# Antibody mutations against a Bacillus group-specific protein

A tryptophan on a strand of the target, a group-specific protein from Bacillus, lies where loops from both chains of the starting antibody Fv meet. The target sequence may represent only one domain of the protein.

Target sequence: MAVYFVSYKLFKTPNYYNALHETLQSYEAWMYHQDTTLLLYTKESSKEIYNKLKPCIDDEDSLLIFRVRNDKEGWLAPESWEWINSAFDTKL

Starting Fv: VH: EVQLVESGGGLVQPGGSLRLSCAASGFTFSDYLIHWVRQAPGKGLEWVASIITLFNIIYYADSVKGRFTISADTSKNTAYLQMNSLRAEDTAVYYCARALYPYNPISAFAYWGQGTLVTVSS VL: DIQMTQSPSSLSASVGDRVTITCRASQSSGIIVAWYQQKPGKAPKLLIYSNSTLQSGVPSRFSGSRSGTDFTLTISSLQPEDFATYYCQQHNVFRPNSITFGQGTKVEIK

Computed backbone of the complex, before any changes:
Amino acid sequence: MAVYFVSYKLFKTPNYYNALHETLQSYEAWMYHQDTTLLLYTKESSKEIYNKLKPCIDDEDSLLIFRVRNDKEGWLAPESWEWINSAFDTKL
Amino acid sequence: EVQLVESGGGLVQPGGSLRLSCAASGFTFSDYLIHWVRQAPGKGLEWVASIITLFNIIYYADSVKGRFTISADTSKNTAYLQMNSLRAEDTAVYYCARALYPYNPISAFAYWGQGTLVTVSS
Amino acid sequence: DIQMTQSPSSLSASVGDRVTITCRASQSSGIIVAWYQQKPGKAPKLLIYSNSTLQSGVPSRFSGSRSGTDFTLTISSLQPEDFATYYCQQHNVFRPNSITFGQGTKVEIK
Repeated sequence: MAVYFVSYKLFKTPNYYNALHETLQSYEAWMYHQDTTLLLYTKESSKEIYNKLKPCIDDEDSLLIFRVRNDKEGWLAPESWEWINSAFDTKL
Repeated sequence: EVQLVESGGGLVQPGGSLRLSCAASGFTFSDYLIHWVRQAPGKGLEWVASIITLFNIIYYADSVKGRFTISADTSKNTAYLQMNSLRAEDTAVYYCARALYPYNPISAFAYWGQGTLVTVSS
Repeated sequence: DIQMTQSPSSLSASVGDRVTITCRASQSSGIIVAWYQQKPGKAPKLLIYSNSTLQSGVPSRFSGSRSGTDFTLTISSLQPEDFATYYCQQHNVFRPNSITFGQGTKVEIK
């Protein structure tokens, strides 16, 4: 299992992106951090994630996917930290 | 200030339908999850359904799947609970609640309405 | 579904007593707990979220903690206004559509 940081910029109204959100929510775990970013928890590679997400967006949109390691810092809601720590610590 | 006001409760026969409304104000409606939670007389709290339109997220408790439909109209800052095929065990006070933090579906329920009573009785 | 077993179902205590209420989760992975107070005829009020974070405006005599699958709400010195029913609630980071309340604990002041 790996954790991915996913960033996107979507230029159409939200209802055009139902397929994108359905696909993101099909992963083992996911957490929207902002309206333009989320974390994914999955066995899939960044290429496999990209291949599933790219058909769900328009050519003028942007999409970026990074696999991340457990080296993090930030100022977030406590529930966001519980998600992040749980995803990196499968024993939790 | 965040406000939630439920309406639409009342007396209905088994098999009947009701639509509850949760009118919201004081926050950006589309950024937060809205939940329905019910409480049967003298009983505990039971989560019923959740919605956030920004991410096309809609969740239901197993006890209401197929009978209840949650929806929202962001232009009116209002969430709805359409309740069909009502049963005696659906008798409860129905609360709407808003998540504490935006976006994240695991955020606790920080703001609550006053509740609206639904009575299902022949 | 994740079950939350809350205990005790009721208790009586004197003003100044330390009160402890426990919820046990049927699973350990991904559980996050919030605690609510409800007075008769009123909506629930959030006290504690994310296991141990105190909600704004809630007195510091309330605290939350976790040990494994056991989640605990503590009132360090019970006050007359703390007469109420208390509920735990779980969310699961891996199953965000799984939202479960405990059965409730009624606290009566002697």

All structures here are modeled, and every verdict on binding is a prediction drawn from them rather than a measurement. Numbering runs sequentially along each chain.

That tryptophan is the target's Trp30. CDR-H2 and CDR-H3 cover its strand, while CDR-H3 and the light chain reach the helical stretch from target Pro78 to Ser86. Each variant is built on and compared with the template, the best design so far.

## Light-chain Ser29Ile and Thr53Tyr

Together, light-chain Ser29Ile and Thr53Tyr are computed to be favorable. In CDR-L2, Thr53 only grazes target Pro78, whereas tyrosine packs against it, a common pairing of aromatic and proline rings. In CDR-L1, Ser29 has no stable contact and isoleucine just reaches target Thr90. Heavy-chain Asn104 also gains a hydrogen bond to target Ser80, while heavy-chain Ala108 loses its backbone bond to target Glu79. Neither mutation can be credited alone, and both enter the template.

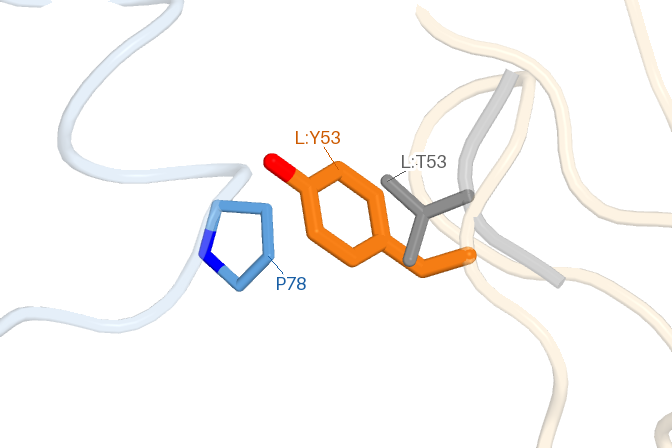
Light-chain Thr53Tyr beside target Pro78, with the old side chain in gray, the new one in orange and the target in blue. Here and below, any dashes link polar atoms that lie close in one sampled model; the description keeps to bonds found in a majority of the models.

## Heavy-chain Ile57Thr

Heavy-chain Ile57Thr underperforms in silico. This CDR-H2 isoleucine lies against target Gln25, Trp30 and Tyr32. Threonine keeps Gln25 and hydrogen-bonds to it but leaves both aromatic rings. The polar bond apparently does not repay the lost hydrophobic packing, so Ile57 stays.

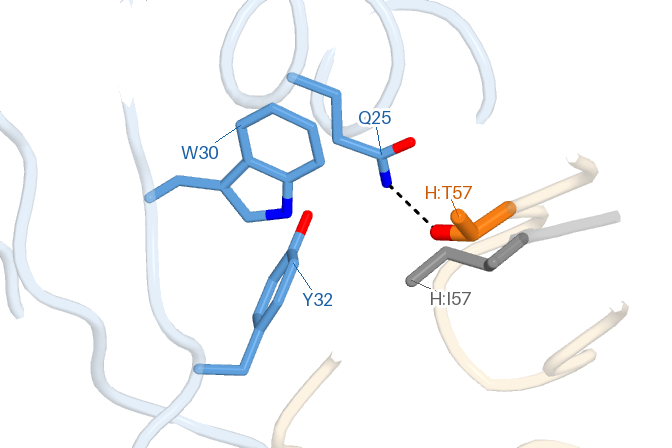
Heavy-chain Ile57Thr with target Gln25, Trp30 and Tyr32.

## Light-chain Val93Thr and Pro96Trp

Pairing light-chain Val93Thr with Pro96Trp brings a large predicted loss. In the template's CDR-L3, Val93 rests on target Glu82 and Trp83, and Pro96 on target Trp30. The variant cannot be placed reliably, so its contacts are unknown. A hydroxyl beside Trp83 or a bulky ring in place of proline could each be responsible. Neither is kept.

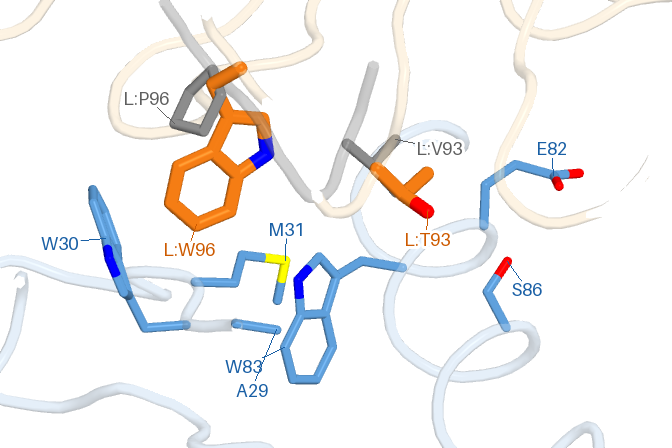
Light-chain Val93Thr and Pro96Trp near target Trp30, Glu82 and Trp83.

## Light-chain Gly30His

Light-chain Gly30His outperforms the template in silico. With no side chain, this CDR-L1 glycine only brushes target Ser86. Histidine extends to Leu92, the target's C-terminal residue, and packs on it. The ring probably adds contact surface at the rim without disturbing the rest of the interface. His30 joins the template.

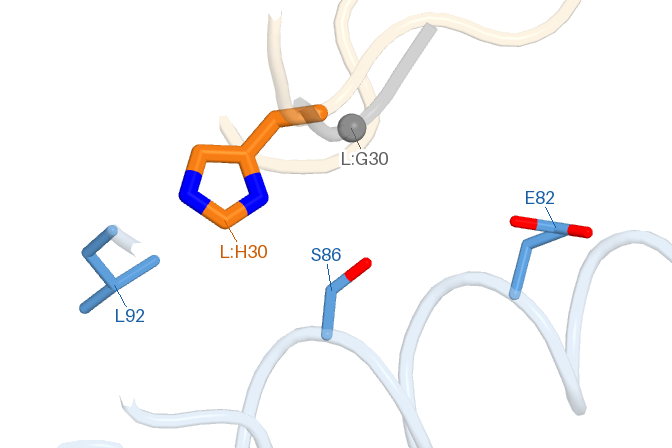
Light-chain Gly30His with target Glu82, Ser86 and Leu92.

## Heavy-chain Phe55Met and Tyr103Leu

Heavy-chain Phe55Met with Tyr103Leu is computed to be strongly unfavorable. Phe55 in CDR-H2 contacts target His21, Tyr32 and Asp35, and its backbone hydrogen-bonds to target Gln25; methionine retains only Tyr32. Tyr103 in CDR-H3 spans target His33, Gln34 and Asp35; leucine retains only Gln34. Flat rings seem to cover this surface better than aliphatic side chains, though the share of each mutation is unknown. The template is unchanged.

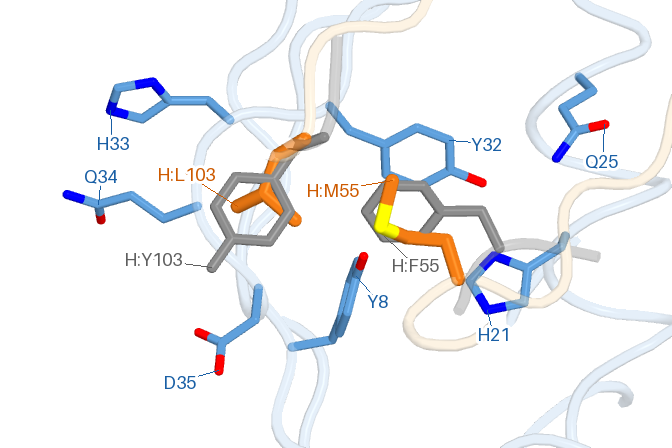
Heavy-chain Phe55Met and Tyr103Leu with target His21, Gln25 and Tyr32 through Asp35.

## Heavy-chain Phe55Asn and light-chain Ile32Lys

A large predicted loss follows when heavy-chain Phe55Asn is combined with light-chain Ile32Lys. The first swaps the ring lying on target His21 and Tyr32 for a small amide. The second puts a positive charge in CDR-L1, where isoleucine packs on target Glu79 and Glu82. No dependable binding geometry emerges, so contacts cannot apportion the loss. Both are discarded.

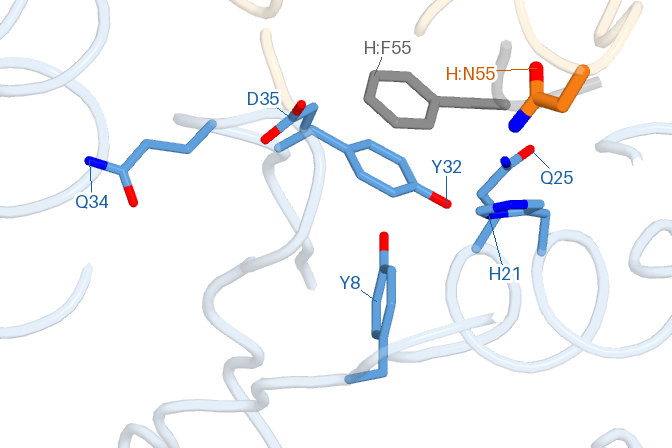
Heavy-chain Phe55Asn, laid onto the template's pose, near target His21, Gln25, Tyr32 and Asp35.

## Light-chain Pro96Leu

On its own, light-chain Pro96Leu underperforms badly in silico. Proline packs on target Trp30, while the leucine variant has no trustworthy placement. Since leucine is also hydrophobic, proline's compact shape or its restraint on the CDR-L3 backbone is probably what matters. That would also fit the earlier variant carrying tryptophan here. Pro96 remains.

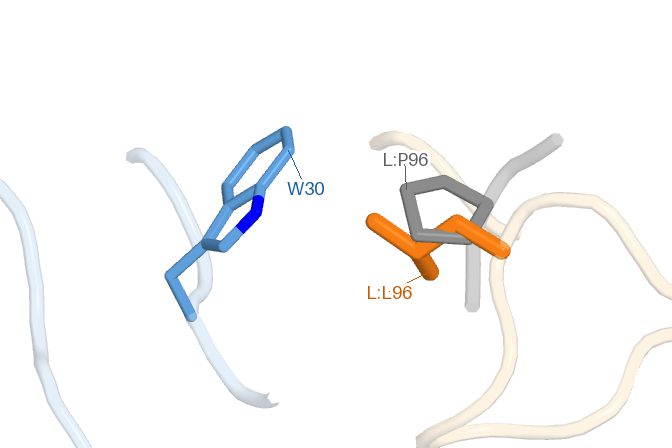
Light-chain Pro96Leu beside target Trp30.

## Light-chain Tyr53Asn and Phe94Leu

Light-chain Tyr53Asn with Phe94Leu is computed to be about neutral. Asparagine still packs on target Pro78, so that contact does not require a ring. In CDR-L3, Phe94 touches target Ala29, Trp83, Ser86 and Ala87; leucine keeps Trp83 and picks up target Leu92, preserving a hydrophobic contact. Both mutations may be tolerated, or their effects may cancel. The template keeps Tyr53 and Phe94.

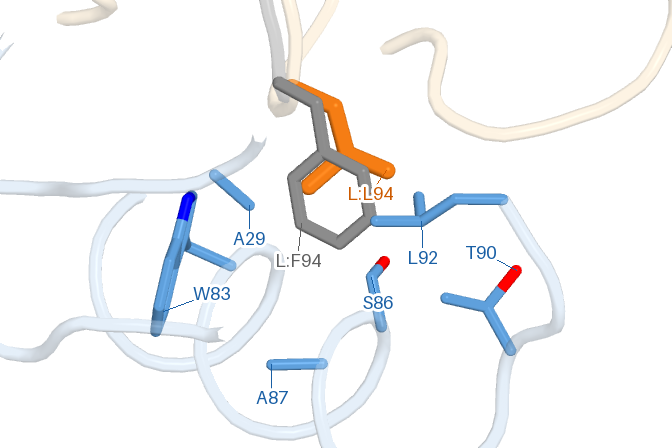
Light-chain Phe94Leu with target Ala29, Trp83, Ser86, Ala87 and Leu92.

## Light-chain Ile32Lys

Taken alone, light-chain Ile32Lys gives a predicted loss. Lysine keeps isoleucine's packing on target Glu79 and Glu82 and forms a salt bridge with Glu82. However, heavy-chain Asn104 and Pro105 lose their packing on target Met31 and Trp30, respectively. The salt bridge and new hydrogen bonds elsewhere may not cover that shift and the cost of desolvating the charges. Ile32 stays. The loss is smaller than when heavy-chain Phe55Asn is also present, which suggests that Phe55 matters too.

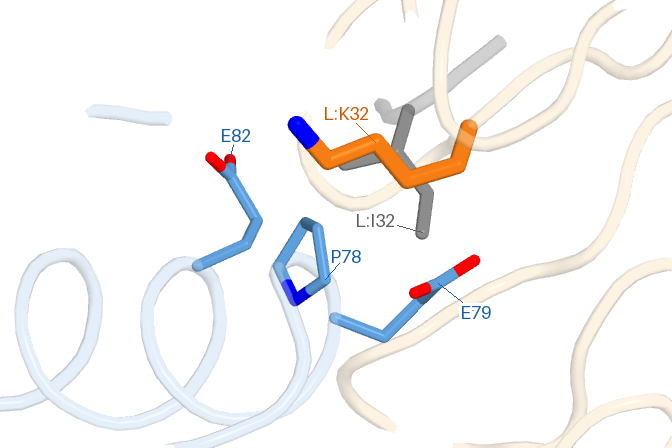
Light-chain Ile32Lys with target Pro78, Glu79 and Glu82.

## Light-chain Phe94His

Light-chain Phe94His is computed to be unfavorable. Histidine hydrogen-bonds to target Ser86 and touches target Leu92 but gives up phenylalanine's packing on target Ala29, Trp83 and Ala87. The leucine in the neutral variant retains Trp83, so nonpolar contact with that tryptophan may count for more than having a ring. Phe94 is retained.

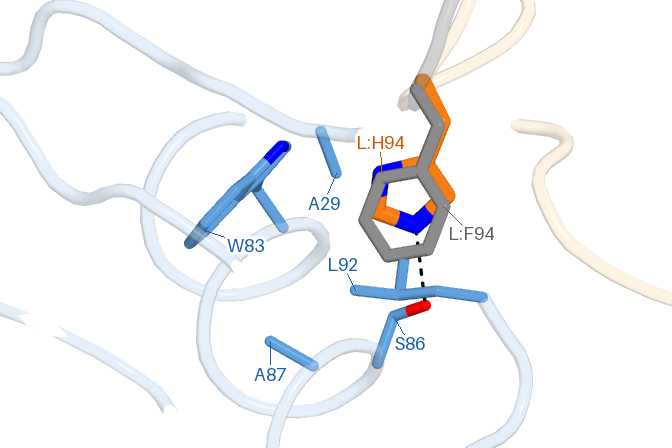
Light-chain Phe94His with target Ala29, Trp83, Ser86, Ala87 and Leu92.

## Light-chain Tyr49Trp

The framework mutation light-chain Tyr49Trp produces a large predicted loss. Tyrosine packs on target Pro78, and tryptophan reaches target Glu79 as well. Meanwhile, light-chain Ser50 loses Glu79, and heavy-chain Pro105 and Ile106 come off target Met31. The larger ring may displace its neighbors, including CDR-H3. The template keeps Tyr49.

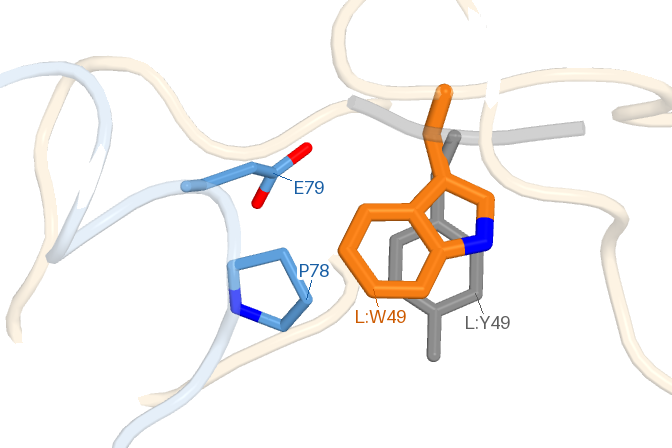
Light-chain Tyr49Trp with target Pro78 and Glu79.

## Heavy-chain Asn104Asp

Heavy-chain Asn104Asp underperforms by a wide margin in silico. This CDR-H3 asparagine packs on target Met31 and hydrogen-bonds to target Ser80. Aspartate does neither and sits against the like-charged target Glu79, while nearby loop residues also lose contacts. The side chains are nearly the same shape, so charge repulsion and the missing hydrogen-bond donor are the likely causes. Asn104 stays.

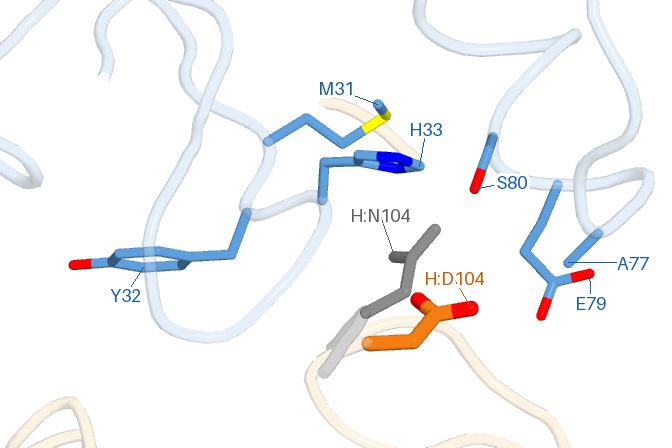
Heavy-chain Asn104Asp with target Met31, Glu79 and Ser80.

## Heavy-chain Ser107Arg

Heavy-chain Ser107Arg comes out as a predicted loss. The CDR-H3 serine skims target Glu79, yet arginine makes no lasting target contact despite its complementary charge. Heavy-chain Tyr101 leaves target Ala77 and Pro78, and heavy-chain Tyr103 leaves target His33. The long side chain seems to rearrange the loop without finding a partner, and it is not adopted.

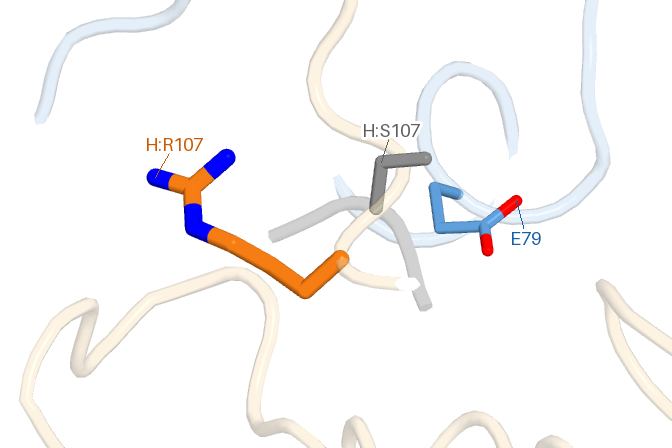
Heavy-chain Ser107Arg near target Glu79.

## Heavy-chain Ile57Gln

Heavy-chain Ile57Gln is unfavorable by computation. Glutamine hydrogen-bonds to target Gln25 and packs on target His21, abandoning isoleucine's contacts with target Trp30 and Tyr32. Heavy-chain Phe55 also loses its backbone bond to Gln25. Threonine and glutamine both trade the aromatic patch for a polar bond, which points to a need for hydrophobic packing here. Ile57 remains.

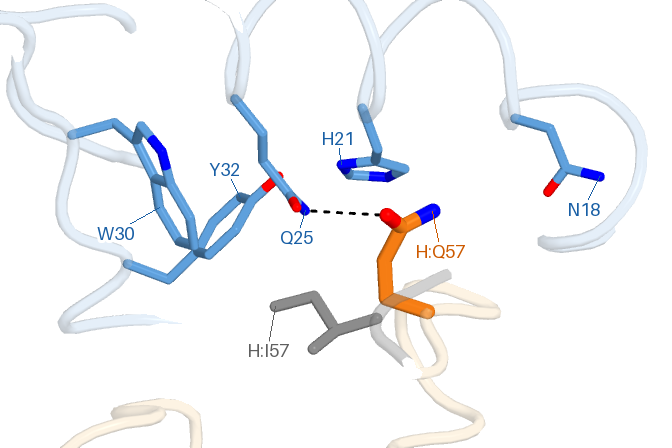
Heavy-chain Ile57Gln with target His21, Gln25, Trp30 and Tyr32.

## Heavy-chain Leu54Met and Tyr101Val

Heavy-chain Leu54Met and Tyr101Val together are computed to be highly unfavorable. In CDR-H2, Leu54 makes only glancing contact with target Pro14, His21 and Asp35, while methionine packs on Asp35. In CDR-H3, Tyr101 covers target Ala77 and Pro78, while the shorter valine reaches only Ala77. Uncovering Pro78 is a plausible cause, but neither mutation is tested alone. Neither is carried forward.

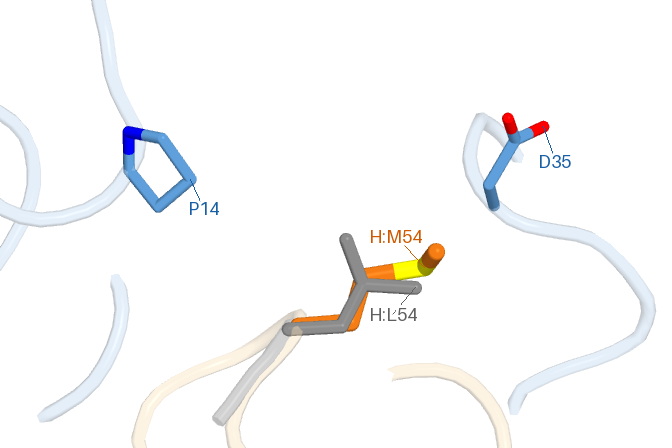
Heavy-chain Leu54Met with target Pro14 and Asp35.

## Light-chain Ser50Leu

With light-chain Ser50Leu, the predicted loss is large. The CDR-L2 serine fits against target Pro78 and Glu79. Leucine keeps Pro78 but exchanges Glu79 for target Glu82, and heavy-chain Tyr103 and Pro105 lose target Asp35 and Met31, respectively. A bulky nonpolar group probably suits this acidic surface poorly and shifts the Fv. Ser50 is kept.

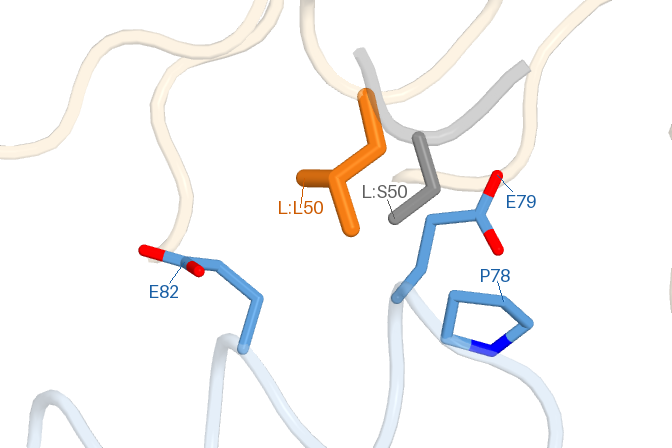
Light-chain Ser50Leu with target Pro78, Glu79 and Glu82.

## Heavy-chain Asn56Lys and light-chain Tyr49Gly

The variant carrying heavy-chain Asn56Lys and light-chain Tyr49Gly underperforms in silico. In CDR-H2, Asn56 rests on target Asn18, whereas lysine packs on target Pro14 and His21 and hydrogen-bonds to target Asn15. Glycine removes the Tyr49 ring from target Pro78 and supplies no contact in return. That loss may outweigh whatever lysine adds, although the effects cannot be separated. The template stands.

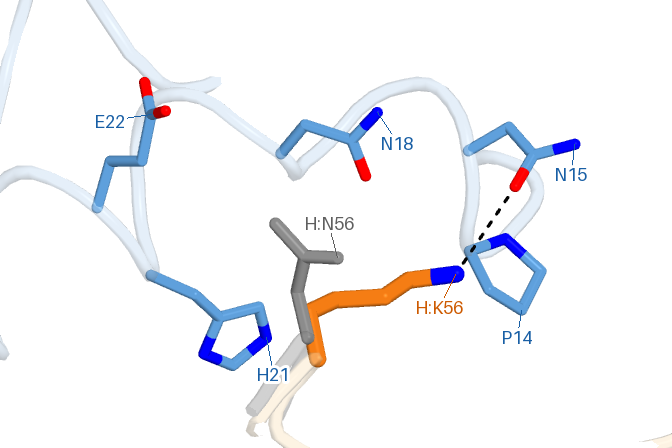
Heavy-chain Asn56Lys with target Pro14, Asn15, Asn18 and His21.

## Light-chain Tyr53Arg

Light-chain Tyr53Arg is computed to be unfavorable and is not adopted. Arginine packs on target Pro78 just as tyrosine does, so the contacts leave the result unexplained. Because the variant with asparagine here is neutral, an unpaired charge or a flexible side chain is a likelier cause than the missing ring.

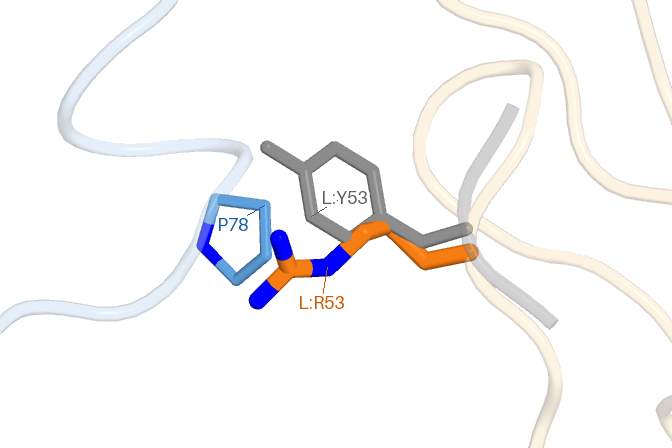
Light-chain Tyr53Arg beside target Pro78.

## The resulting design

The best design carries light-chain Ser29Ile, Gly30His and Thr53Tyr. It shows a large predicted gain over the starting Fv, and its modeled interface is moderately confident.

Final Fv: VH: EVQLVESGGGLVQPGGSLRLSCAASGFTFSDYLIHWVRQAPGKGLEWVASIITLFNIIYYADSVKGRFTISADTSKNTAYLQMNSLRAEDTAVYYCARALYPYNPISAFAYWGQGTLVTVSS VL: DIQMTQSPSSLSASVGDRVTITCRASQSIHIIVAWYQQKPGKAPKLLIYSNSYLQSGVPSRFSGSRSGTDFTLTISSLQPEDFATYYCQQHNVFRPNSITFGQGTKVEIK

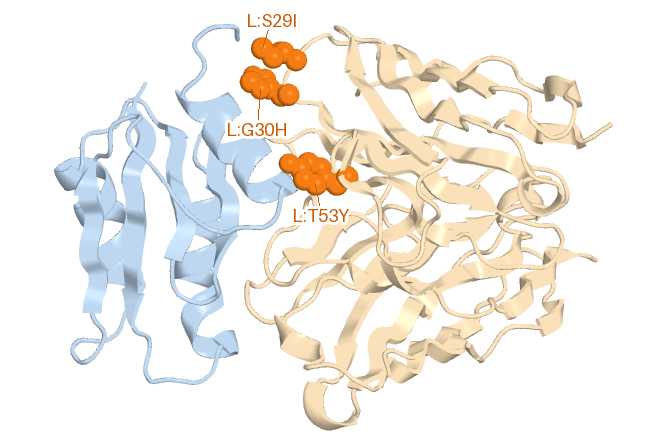
The final complex, with the target in pale blue, the Fv in pale orange and side chains that differ from the start as orange spheres.

## What this target wants from a binder

The predictions favor nonpolar cover on the target's aromatic residues: heavy-chain Ile57 on Trp30 and Tyr32, light-chain Pro96 on Trp30, and a hydrophobic side chain at light-chain 94 on Trp83. They also favor rings at heavy-chain 55, 101 and 103, though that evidence comes from paired mutations. Heavy-chain 104 is best left as a neutral amide that can reach target Met31 and Ser80.

Around target Pro78 and Glu79, the models prefer a close fit, with tyrosine at light-chain 49, a small serine at 50, isoleucine at 32 and an uncharged residue at 53. The predicted gains come from adding light-chain side-chain bulk at the rim, most clearly His30 against target Leu92.

The predictions argue against trading hydrophobic packing for a hydrogen bond, enlarging light-chain 49, 50 or 96, and placing a negative charge beside target Glu79. Positive charges near the target's glutamates also bring predicted losses where they are tried, even when a salt bridge forms.